Designing a minibinder for a VapA/VapB family protein

The starting design is a 92-residue helical minibinder, modelled against a VapA/VapB family virulence-associated protein from Caproicibacter fermentans. All structures and binding outcomes here come from computation, not from experiment.

Target sequence: MNEHETQGRILSDLRKALRPKMSTIEIDYFMQDIKFTSTKYPGDFSIIDVIFYQQWKVHIHDFKQYFSGDAGGIAGLGFGCGSGYLYTDDIEKLFRETKTFYWFSAEIVYYSIYFLGEKSKLLGHFQAYGGAPSVGGTGGGSGSWK

Starting design: ESHNMRMLKEAVKLAQELTDILWDPNATMEQINSLFDKIMRVFEKAGISSPEVDELAKKFKEAKTKEAKLAVLPRLMDIGLKELSYMVMAEQ

The two are predicted to dock like this:
Amino acid sequence: MNEHETQGRILSDLRKALRPKMSTIEIDYFMQDIKFTSTKYPGDFSIIDVIFYQQWKVHIHDFKQYFSGDAGGIAGLGFGCGSGYLYTDDIEKLFRETKTFYWFSAEIVYYSIYFLGEKSKLLGHFQAYGGAPSVGGTGGGSGSWK
Amino acid sequence: ESHNMRMLKEAVKLAQELTDILWDPNATMEQINSLFDKIMRVFEKAGISSPEVDELAKKFKEAKTKEAKLAVLPRLMDIGLKELSYMVMAEQ
């Protein structure tokens, strides 16, 4: 499957995951800012999902900064990690201004993280494939680049 | 807090540290394996042991690249963290 087809599937799967949670208008507003034409930075991620919290980490290969985010709820118990790409128009702004995030996992091999600033403005997104036997679902929380 | 909860929190902290150094270009395989051994000791103290866990731990230690270690790590950690989580839930 080529990159364009993969990106189209990502957006289609995200829309399906958001549909029970948001109106069509809200989904359209959220998704209009998700672009794959932004600058692409390779990186890695991990997730730990245990009974008392869920934590995401994202590291971008050429930078010392890493994202750390905590989310509520339990989608599954487990641990996951893998590699992917960060897409952003302004990586320094993303590092400074990220305050919250939204995550989505379709199947045990695909992961998306959406980094949000004040008023839930989308600053960038990370798209990855990785191994994790049981962490699927969607959720959100707070986090920042450290 | 219970003994099992303390072990779960320790395993989570160590797993976080392990993921941090797996992507650190300056981290050595010895540092990575040393941290992994600490996680496995927590699992052992909790009574988490099986042929599958032992084989995955061996594969992790024998892997010569970070990519090979990352191929093994998710299944192994999933087994251990789930078992610890279930032990904590059973106490509640």
């Amino acid at each position: 499957m080529n990159e364009h087809e993969t990106q189209g599937r990502i957006l289609s799967d995200l829309r399906k995951a958001l549909r029970p949670k948001m109106s069509t208008i809200e989904i359209d507003y959220f998704m209009q800012d998700i672009k794959f034409t932004s600058t692409k930075y390779p990186g890695d991620f991990s997730i730990i999902d245990v009974i008392f919290y869920q934590q995401w980490k994202v590291h971008i290969h050429d930078f010392k900064q890493y994202f750390s985010g905590d989310a509520g709820g339990i989608a599954g118990l487990g641990f996951g990690c893998g590699s992917g790409y960060l897409y952003t128009d302004d990586i320094e702004k993303l590092f400074r201004e990220t305050k919250t995030f939204y995550w989505f996992s379709a199947e045990i091999v695909y992961y998306s993280i959406y980094f949000l600033g004040e008023k839930s403005k989308l600053l960038g997104h990370f798209q990855a494939y990785g191994g994790a036997p049981s962490v699927g679902g969607t959720g959100g929380g707070s986090g920042s680049w450290k | 807090e219970s003994h099992n909860m303390r072990m779960l929190k320790e395993a989570v902290k160590l797993a976080q540290e392990l993921t941090d150094i797996l992507w650190d270009p300056n981290a050595t395989m010895e540092q990575i394996n040393s941290l992994f051994d600490k996680i496995m000791r927590v699992f052992e103290k909790a009574g988490i042991s099986s042929p599958e866990v032992d084989e995955l731990a061996k594969k992790f230690k024998e892997a010569k690249t970070k990519e090979a270690k990352l191929a093994v790590l998710p299944r192994l950690m999933d087994i251990g963290l789930k078992e610890l989580s279930y032990m904590v839930m059973a106490e509640q």

The binder lays helices 1 and 4 across the target's strands and neighbouring loops. On helix 1, Met5, Leu8, Lys9 and Val12 cover the target's Ile48, Val50, Ile51 and Phe52. Gln16 hydrogen-bonds to target Tyr53 and Gln55, Thr19 touches target Phe79, Asp20 forms a salt bridge with target Lys57, and Trp23 rests on target Asp44, Phe45 and His59. Helix 4 mainly meets the target's Ile51, Leu77, Phe79 and Cys81.

Each mutant is compared with the baseline, the best design up to that point. All changes are in the binder, and residues belong to the binder unless marked as the target's.

1. How do Trp23 to Phe and Ala71 to Lys rate as changes to binding? Prediction: neutral, most likely. The smaller ring at 23 keeps target Asp44 and His59 but loses target Phe45, while position 71 has no steady contact in either form. Phenylalanine seems an adequate substitute, and the baseline stays.

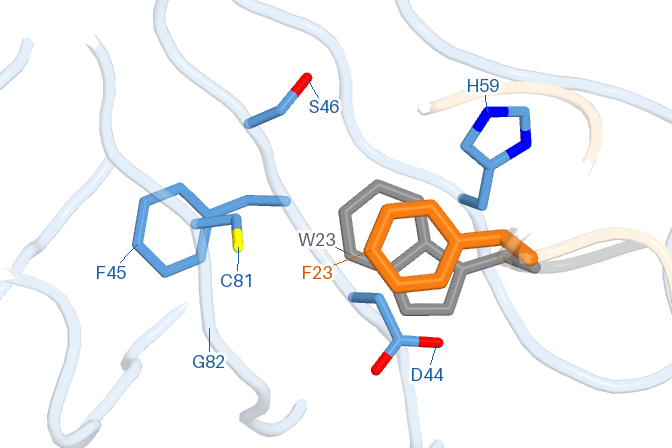
Trp23 to Phe near target Asp44, Phe45 and His59, with the old side chain gray, the new one orange and target residues blue. Each close-up shows one of several predicted models, with close polar atoms joined by dashes; only those that persist from model to model count as bonds in the text.

2. Relative to the baseline, would Thr19 to His raise or lower binding? Prediction: lower it sharply. Thr19 sits midway along the contact face of helix 1, against target Phe79. With histidine, the binder finds no reliable placement. The ring may be too bulky for this spot, though there are no dependable contacts to confirm it.

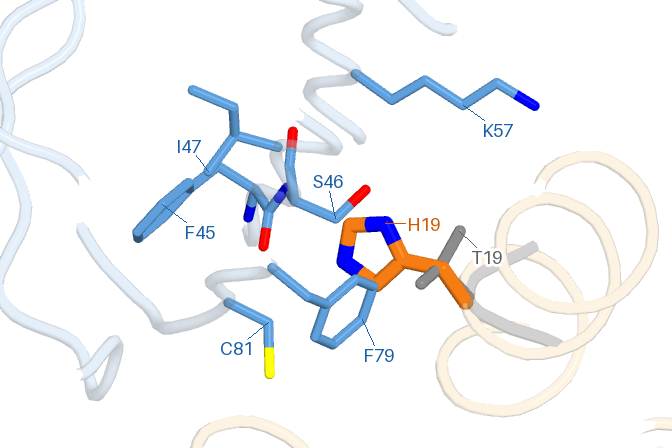
Thr19 to His, overlaid on the earlier pose, near target Ser46, Lys57 and Phe79.

3. What is the binding outcome of Met5 to Asp with Ser85 to Phe? Prediction: severely impaired binding. In the baseline, Met5 lies against target Phe52, and Ser85 on helix 4 only grazes target Val50, Ile51 and Leu77. The mutant's position is uncertain. A charge beside an aromatic ring could be responsible, as could a large ring in a small space.

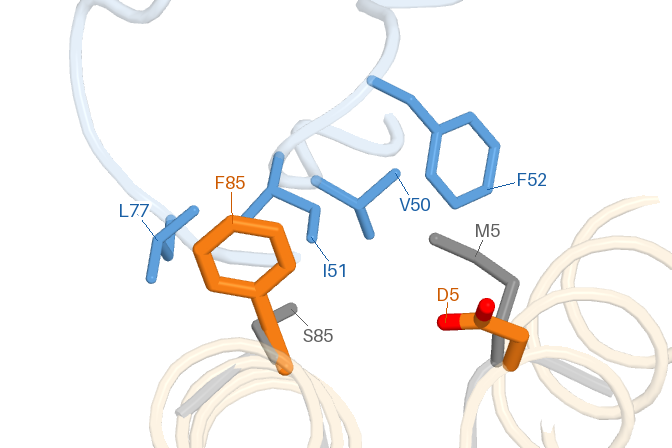
Met5 to Asp and Ser85 to Phe, overlaid on the earlier pose, near target Val50, Ile51, Phe52 and Leu77.

4. Which binds more strongly, the baseline or a mutant with Leu81 to Val and Lys82 to Ala? Prediction: the baseline, by a wide margin. These helix 4 neighbours contact target Phe79 and Leu77 respectively, and with both shortened, no convincing complex forms. Lost nonpolar contact is a plausible cause, since even lysine offers a long hydrocarbon stem.

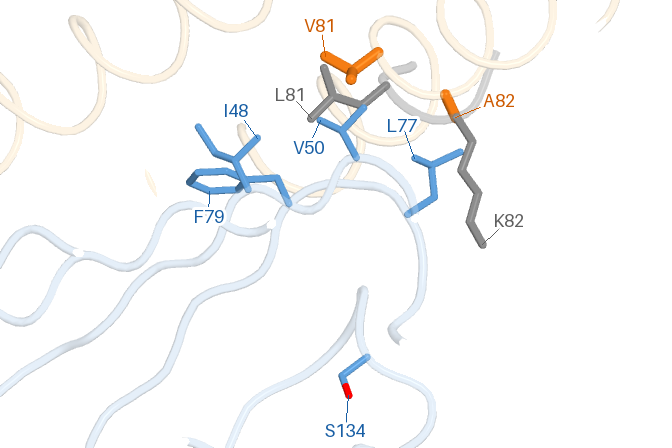
Leu81 to Val and Lys82 to Ala near target Val50, Leu77 and Phe79.

5. How does Pro74 to Ile stack up against the baseline? Prediction: far ahead. Proline touches only target Cys81, whereas isoleucine also reaches target Phe79. Ala15 and Leu18 now meet that same ring, and Ala15 also meets target Ile48, while Thr19 leaves the ring and the Asp20 salt bridge disappears. Better hydrophobic enclosure of target Phe79 probably outweighs those losses, and removing a proline may also steady helix 4. This mutant becomes the baseline.

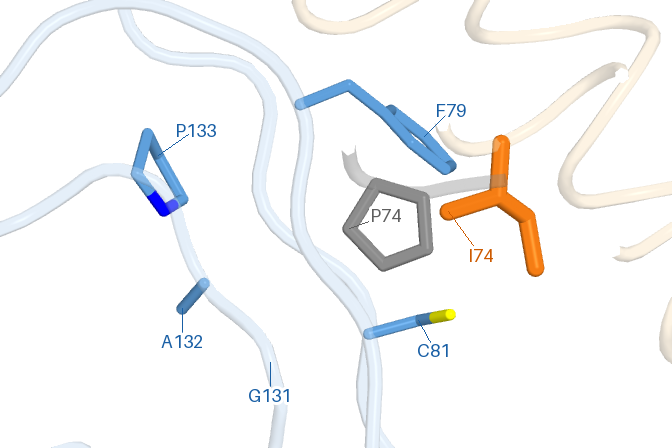
Pro74 to Ile near target Phe79, Cys81 and Pro133.

6. Is Ala15 to Met with Leu18 to Ile bad news for binding? Prediction: yes, binding suffers greatly. Met15 keeps alanine's partners, target Ile48 and Phe79, but Ile18 loses its hold on the latter. Thr19 returns to that ring and gives up a hydrogen bond to target Ser46, while Ile74 loses target Cys81. The Asp20 salt bridge returns without rescuing the mutant. Extra bulk at 15 or altered branching at 18 may spoil the close fit.

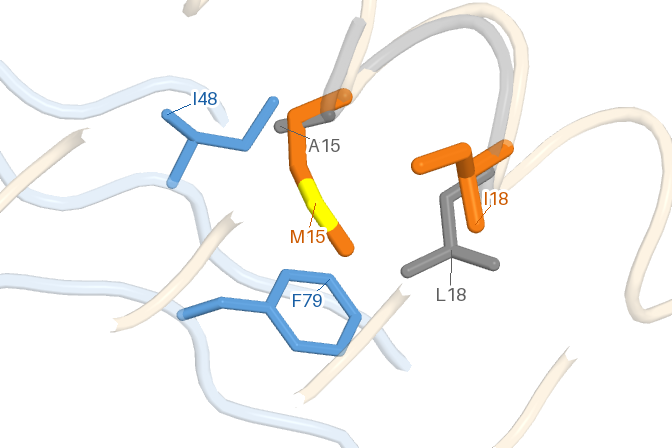
Ala15 to Met and Leu18 to Ile near target Ile48 and Phe79.

7. How do Trp23 to Phe and Asp78 to Arg rate? Prediction: probably neutral. Phe23 keeps all of tryptophan's current partners: target Asp44, Phe45, Lys57, Val58 and His59. Arg78 only brushes the surface, giving up aspartate's hydrogen bond to the backbone of target Phe79. Thr19 and Leu22 gain contacts while Leu8, Ser85 and Tyr86 lose some, so the effects may cancel. The baseline stays.

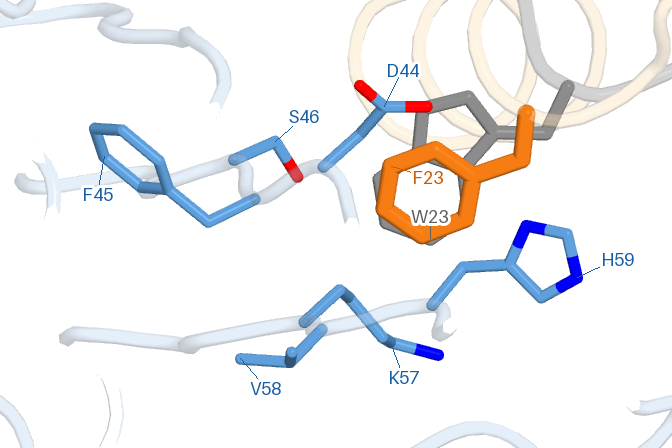
Trp23 to Phe near target Asp44, Phe45, Lys57, Val58 and His59.

8. Would Trp23 to Phe with Gln31 to Glu raise or lower binding? Prediction: raise it. Phe23 holds the same partners as tryptophan and adds target Tyr66, while Thr19 gains target Lys57 and Leu22 gains target Cys81. Position 31, on helix 2, makes no steady contact before or after. The ring may sit more snugly, but both earlier Phe23 mutants were level, so the credit belongs to the pair. Both changes enter the baseline.

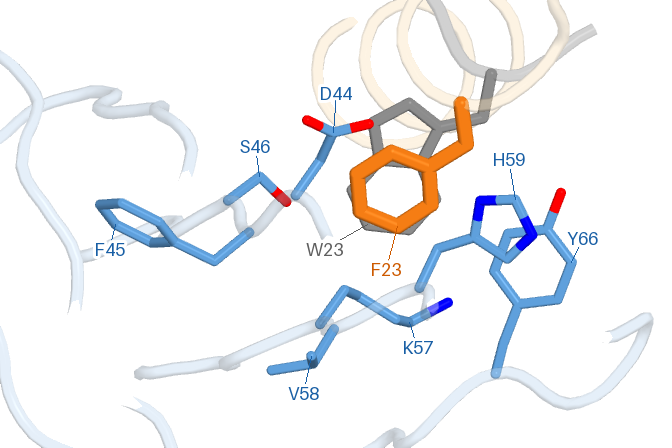
Trp23 to Phe near target Asp44, Phe45, His59 and Tyr66.

9. What is the outcome of Val12 to Leu with Ser85 to Val? Prediction: greatly impaired binding. Val12 fits against target Ile48, Val50 and Tyr53, but leucine, despite being longer, only skims the first two. Val85 adds target Val50 and Ile51 to serine's contact with target Leu77, yet Met5 and Leu8 both lose target Phe52. Either larger side chain could be lifting the start of helix 1 away.

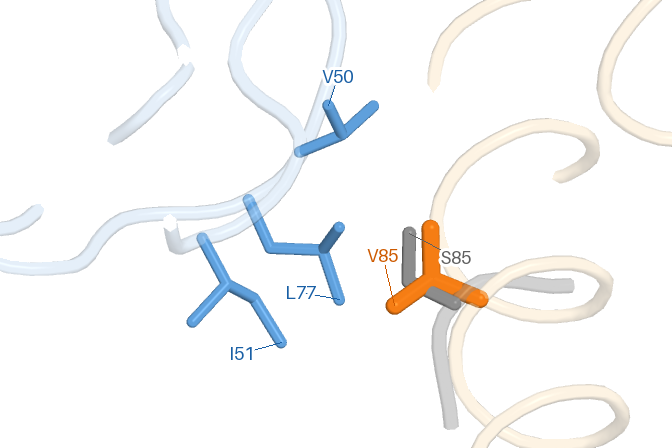
Ser85 to Val near target Val50, Ile51 and Leu77.

10. Which binds more strongly, the baseline or a mutant with Lys9 to Glu and Leu22 to Phe? Prediction: neither; they look equivalent. Glu9 loses lysine's contact with target Phe52. Phe22 keeps target Cys81 and trades target Phe79 for target Asp44 and Gly82. There appears to be room for a ring here, but the pair brings no clear gain and is not kept.

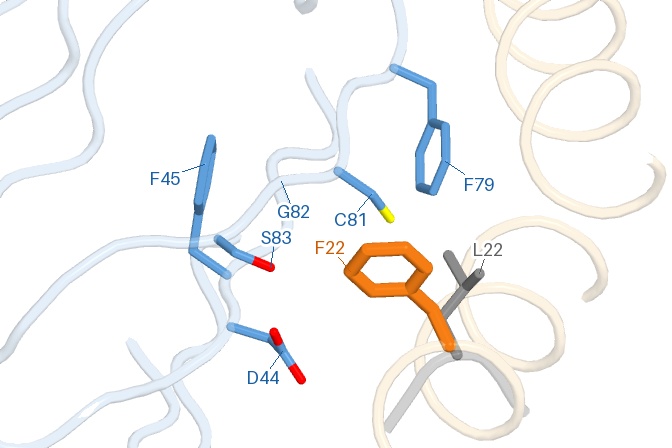
Leu22 to Phe near target Asp44, Phe79, Cys81 and Gly82.

11. How does Gln16 to Glu with Met87 to Arg stack up? Prediction: roughly level. Glutamate has nearly the shape of glutamine and preserves the hydrogen bond to target Gln55, which may explain the tolerance. Neither residue at 87 has a steady target contact. The baseline stays.

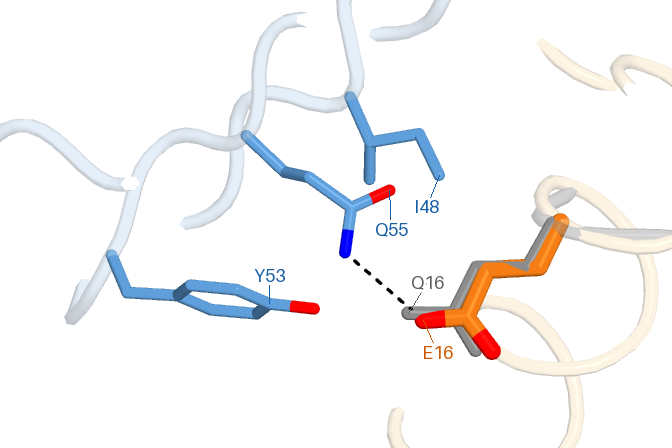
Gln16 to Glu near target Ile48, Tyr53 and Gln55.

12. Is Leu22 to Tyr with Val88 to Phe bad news? Prediction: no, it is neutral news. Tyr22 makes the same trade as Phe22, leaving target Phe79 for target Asp44 and Gly82. Phe88, near the end of helix 4, keeps valine's contact with target Ile51. Both sites seem to accept aromatic bulk, but neither change is carried forward.

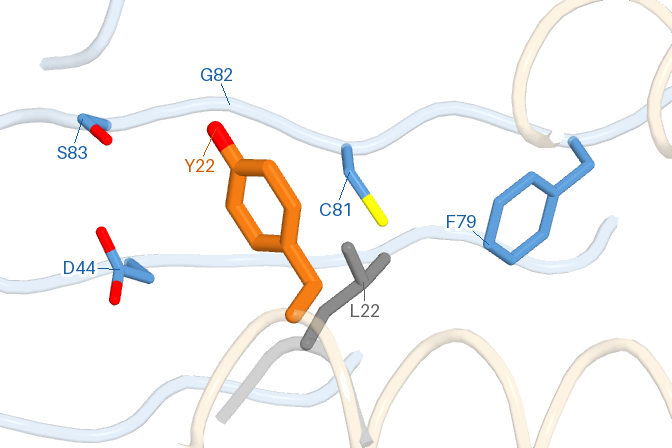
Leu22 to Tyr near target Asp44, Phe79, Cys81 and Gly82.

13. How does Val88 to Asp rate? Prediction: most likely very harmful. Valine rests on the target's Ile51 loop, and with aspartate the binder has no dependable pose. Since phenylalanine was tolerated here, nonpolar character probably matters more than size. A carboxylate against isoleucine would give up water without gaining a polar partner.

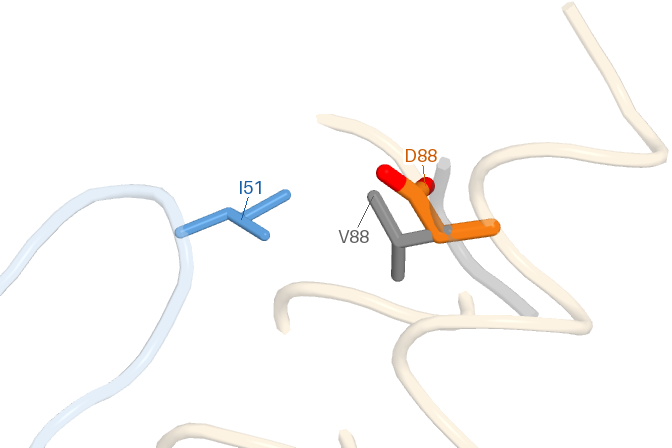
Val88 to Asp, overlaid on the earlier pose, near target Ile51.

14. Would Leu8 to Val with Ser85 to Phe raise or lower binding? Prediction: lower it. Leu8 spans target Val50, Ile51 and Phe52, whereas valine holds none of them steadily. Phe85 adds target Val50 and Ile51, but Met5 and Val12 both lose contacts. Helix 1 seems to loosen, whether through lost reach at 8 or crowding from 85.

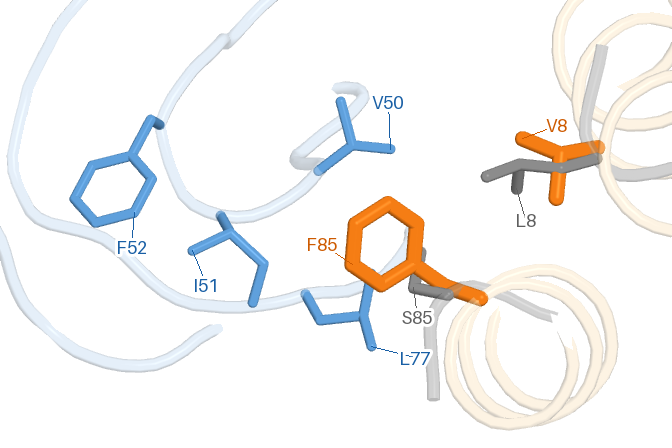
Leu8 to Val and Ser85 to Phe near target Val50, Ile51, Phe52 and Leu77.

15. What is the outcome of Ala15 to Arg? Prediction: severely impaired binding. Alanine tucks against target Ile48 and Phe79. Arginine keeps only the latter, and the binder adopts a different pose. Together with the Met15 mutant, this suggests that the site has little room for a long side chain.

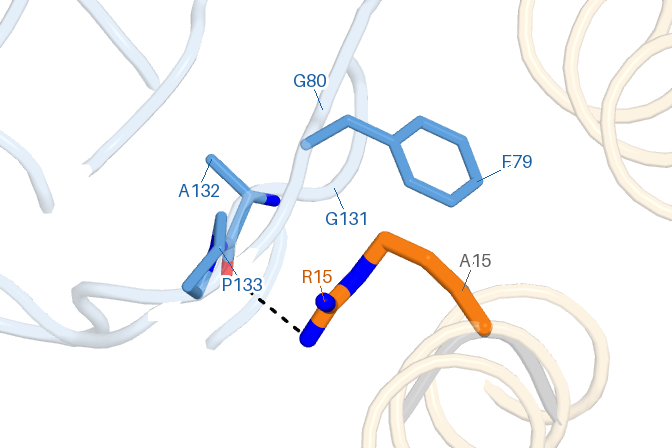
Ala15 to Arg, with the old binder overlaid on the new pose, near target Phe79, Gly80 and Pro133.

16. Which binds more strongly, the baseline or a mutant with Met77 to Phe? Prediction: they look about equal. Both side chains lie against target Phe79 from helix 4. Either hydrophobic shape seems to serve, with no evident bonus for pairing two rings, so Met77 stays.

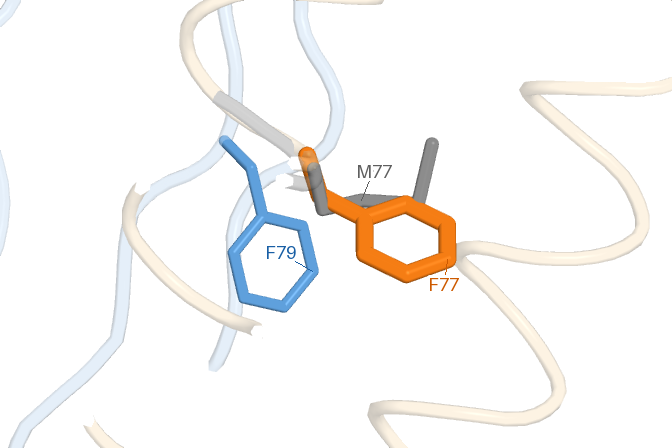
Met77 to Phe beside target Phe79.

17. How does Gln16 to Ser with Ser85 to Met stack up? Prediction: behind the baseline. Ser16 appears too short to keep the hydrogen bond to target Gln55. Met85 adds target Ile51, but Met5 and Leu8 lose target Phe52. That loss recurs with Val, Phe and Met at 85, which suggests crowding, although each came with a second change.

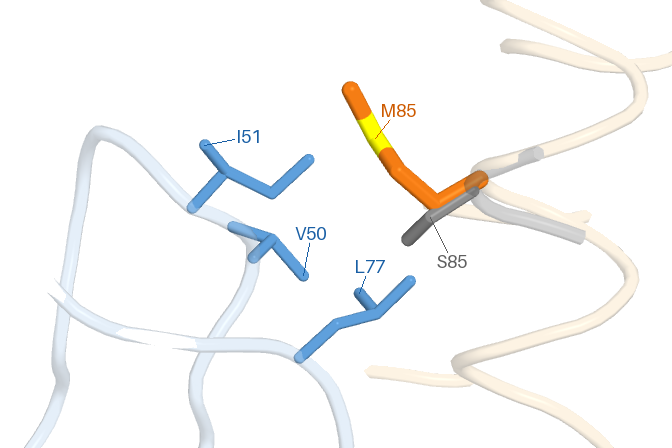
Ser85 to Met near target Val50, Ile51 and Leu77.

The best design is mutant 8, carrying Pro74 to Ile, Trp23 to Phe and Gln31 to Glu. Its interface is modelled with confidence, and it is predicted to bind far better than the start.

Final design: ESHNMRMLKEAVKLAQELTDILFDPNATMEEINSLFDKIMRVFEKAGISSPEVDELAKKFKEAKTKEAKLAVLIRLMDIGLKELSYMVMAEQ

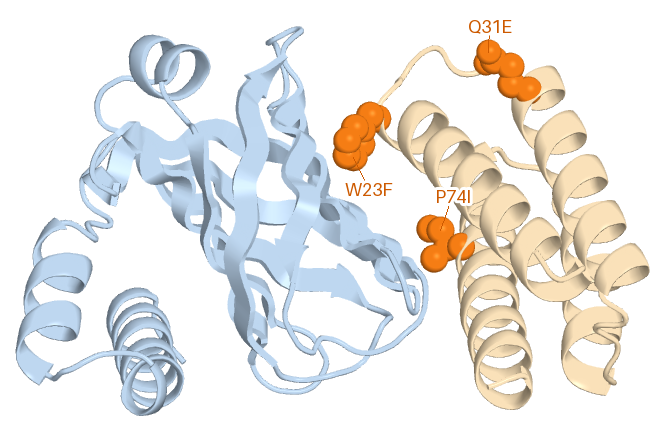
The final complex, with the target pale blue, the binder pale orange and side chains that differ from the start as orange spheres.

For this target, the predictions favor close hydrophobic packing at two patches. The first is target Phe79, surrounded by Ala15, Leu18, Leu22, Ile74, Met77 and Leu81. Isoleucine at 74 gives the clearest gain, position 15 appears to need a small side chain, and 22 and 77 tolerate rings. The second runs from target Ile48 to Phe52, covered by Met5, Leu8, Val12, Val88 and Met89. It seems to want a nonpolar residue at 88 and a small one at 85, with Lys82 and Tyr86 covering nearby target Leu77.

Among the polar contacts, the predictions favor Gln or Glu at 16 to reach target Gln55, and compact Thr19 beside target Ser46. An aromatic residue at 23 suits the surface around target Phe45 and His59, and the best design pairs Phe there with Glu31. The models argue against bulk at 15 or 19 and aspartate at 88. Less certainly, because these changes came in pairs, they discourage a charge at 5, reshaping 12 or 18, enlarging 85, and shortening 8, 16, 81 or 82.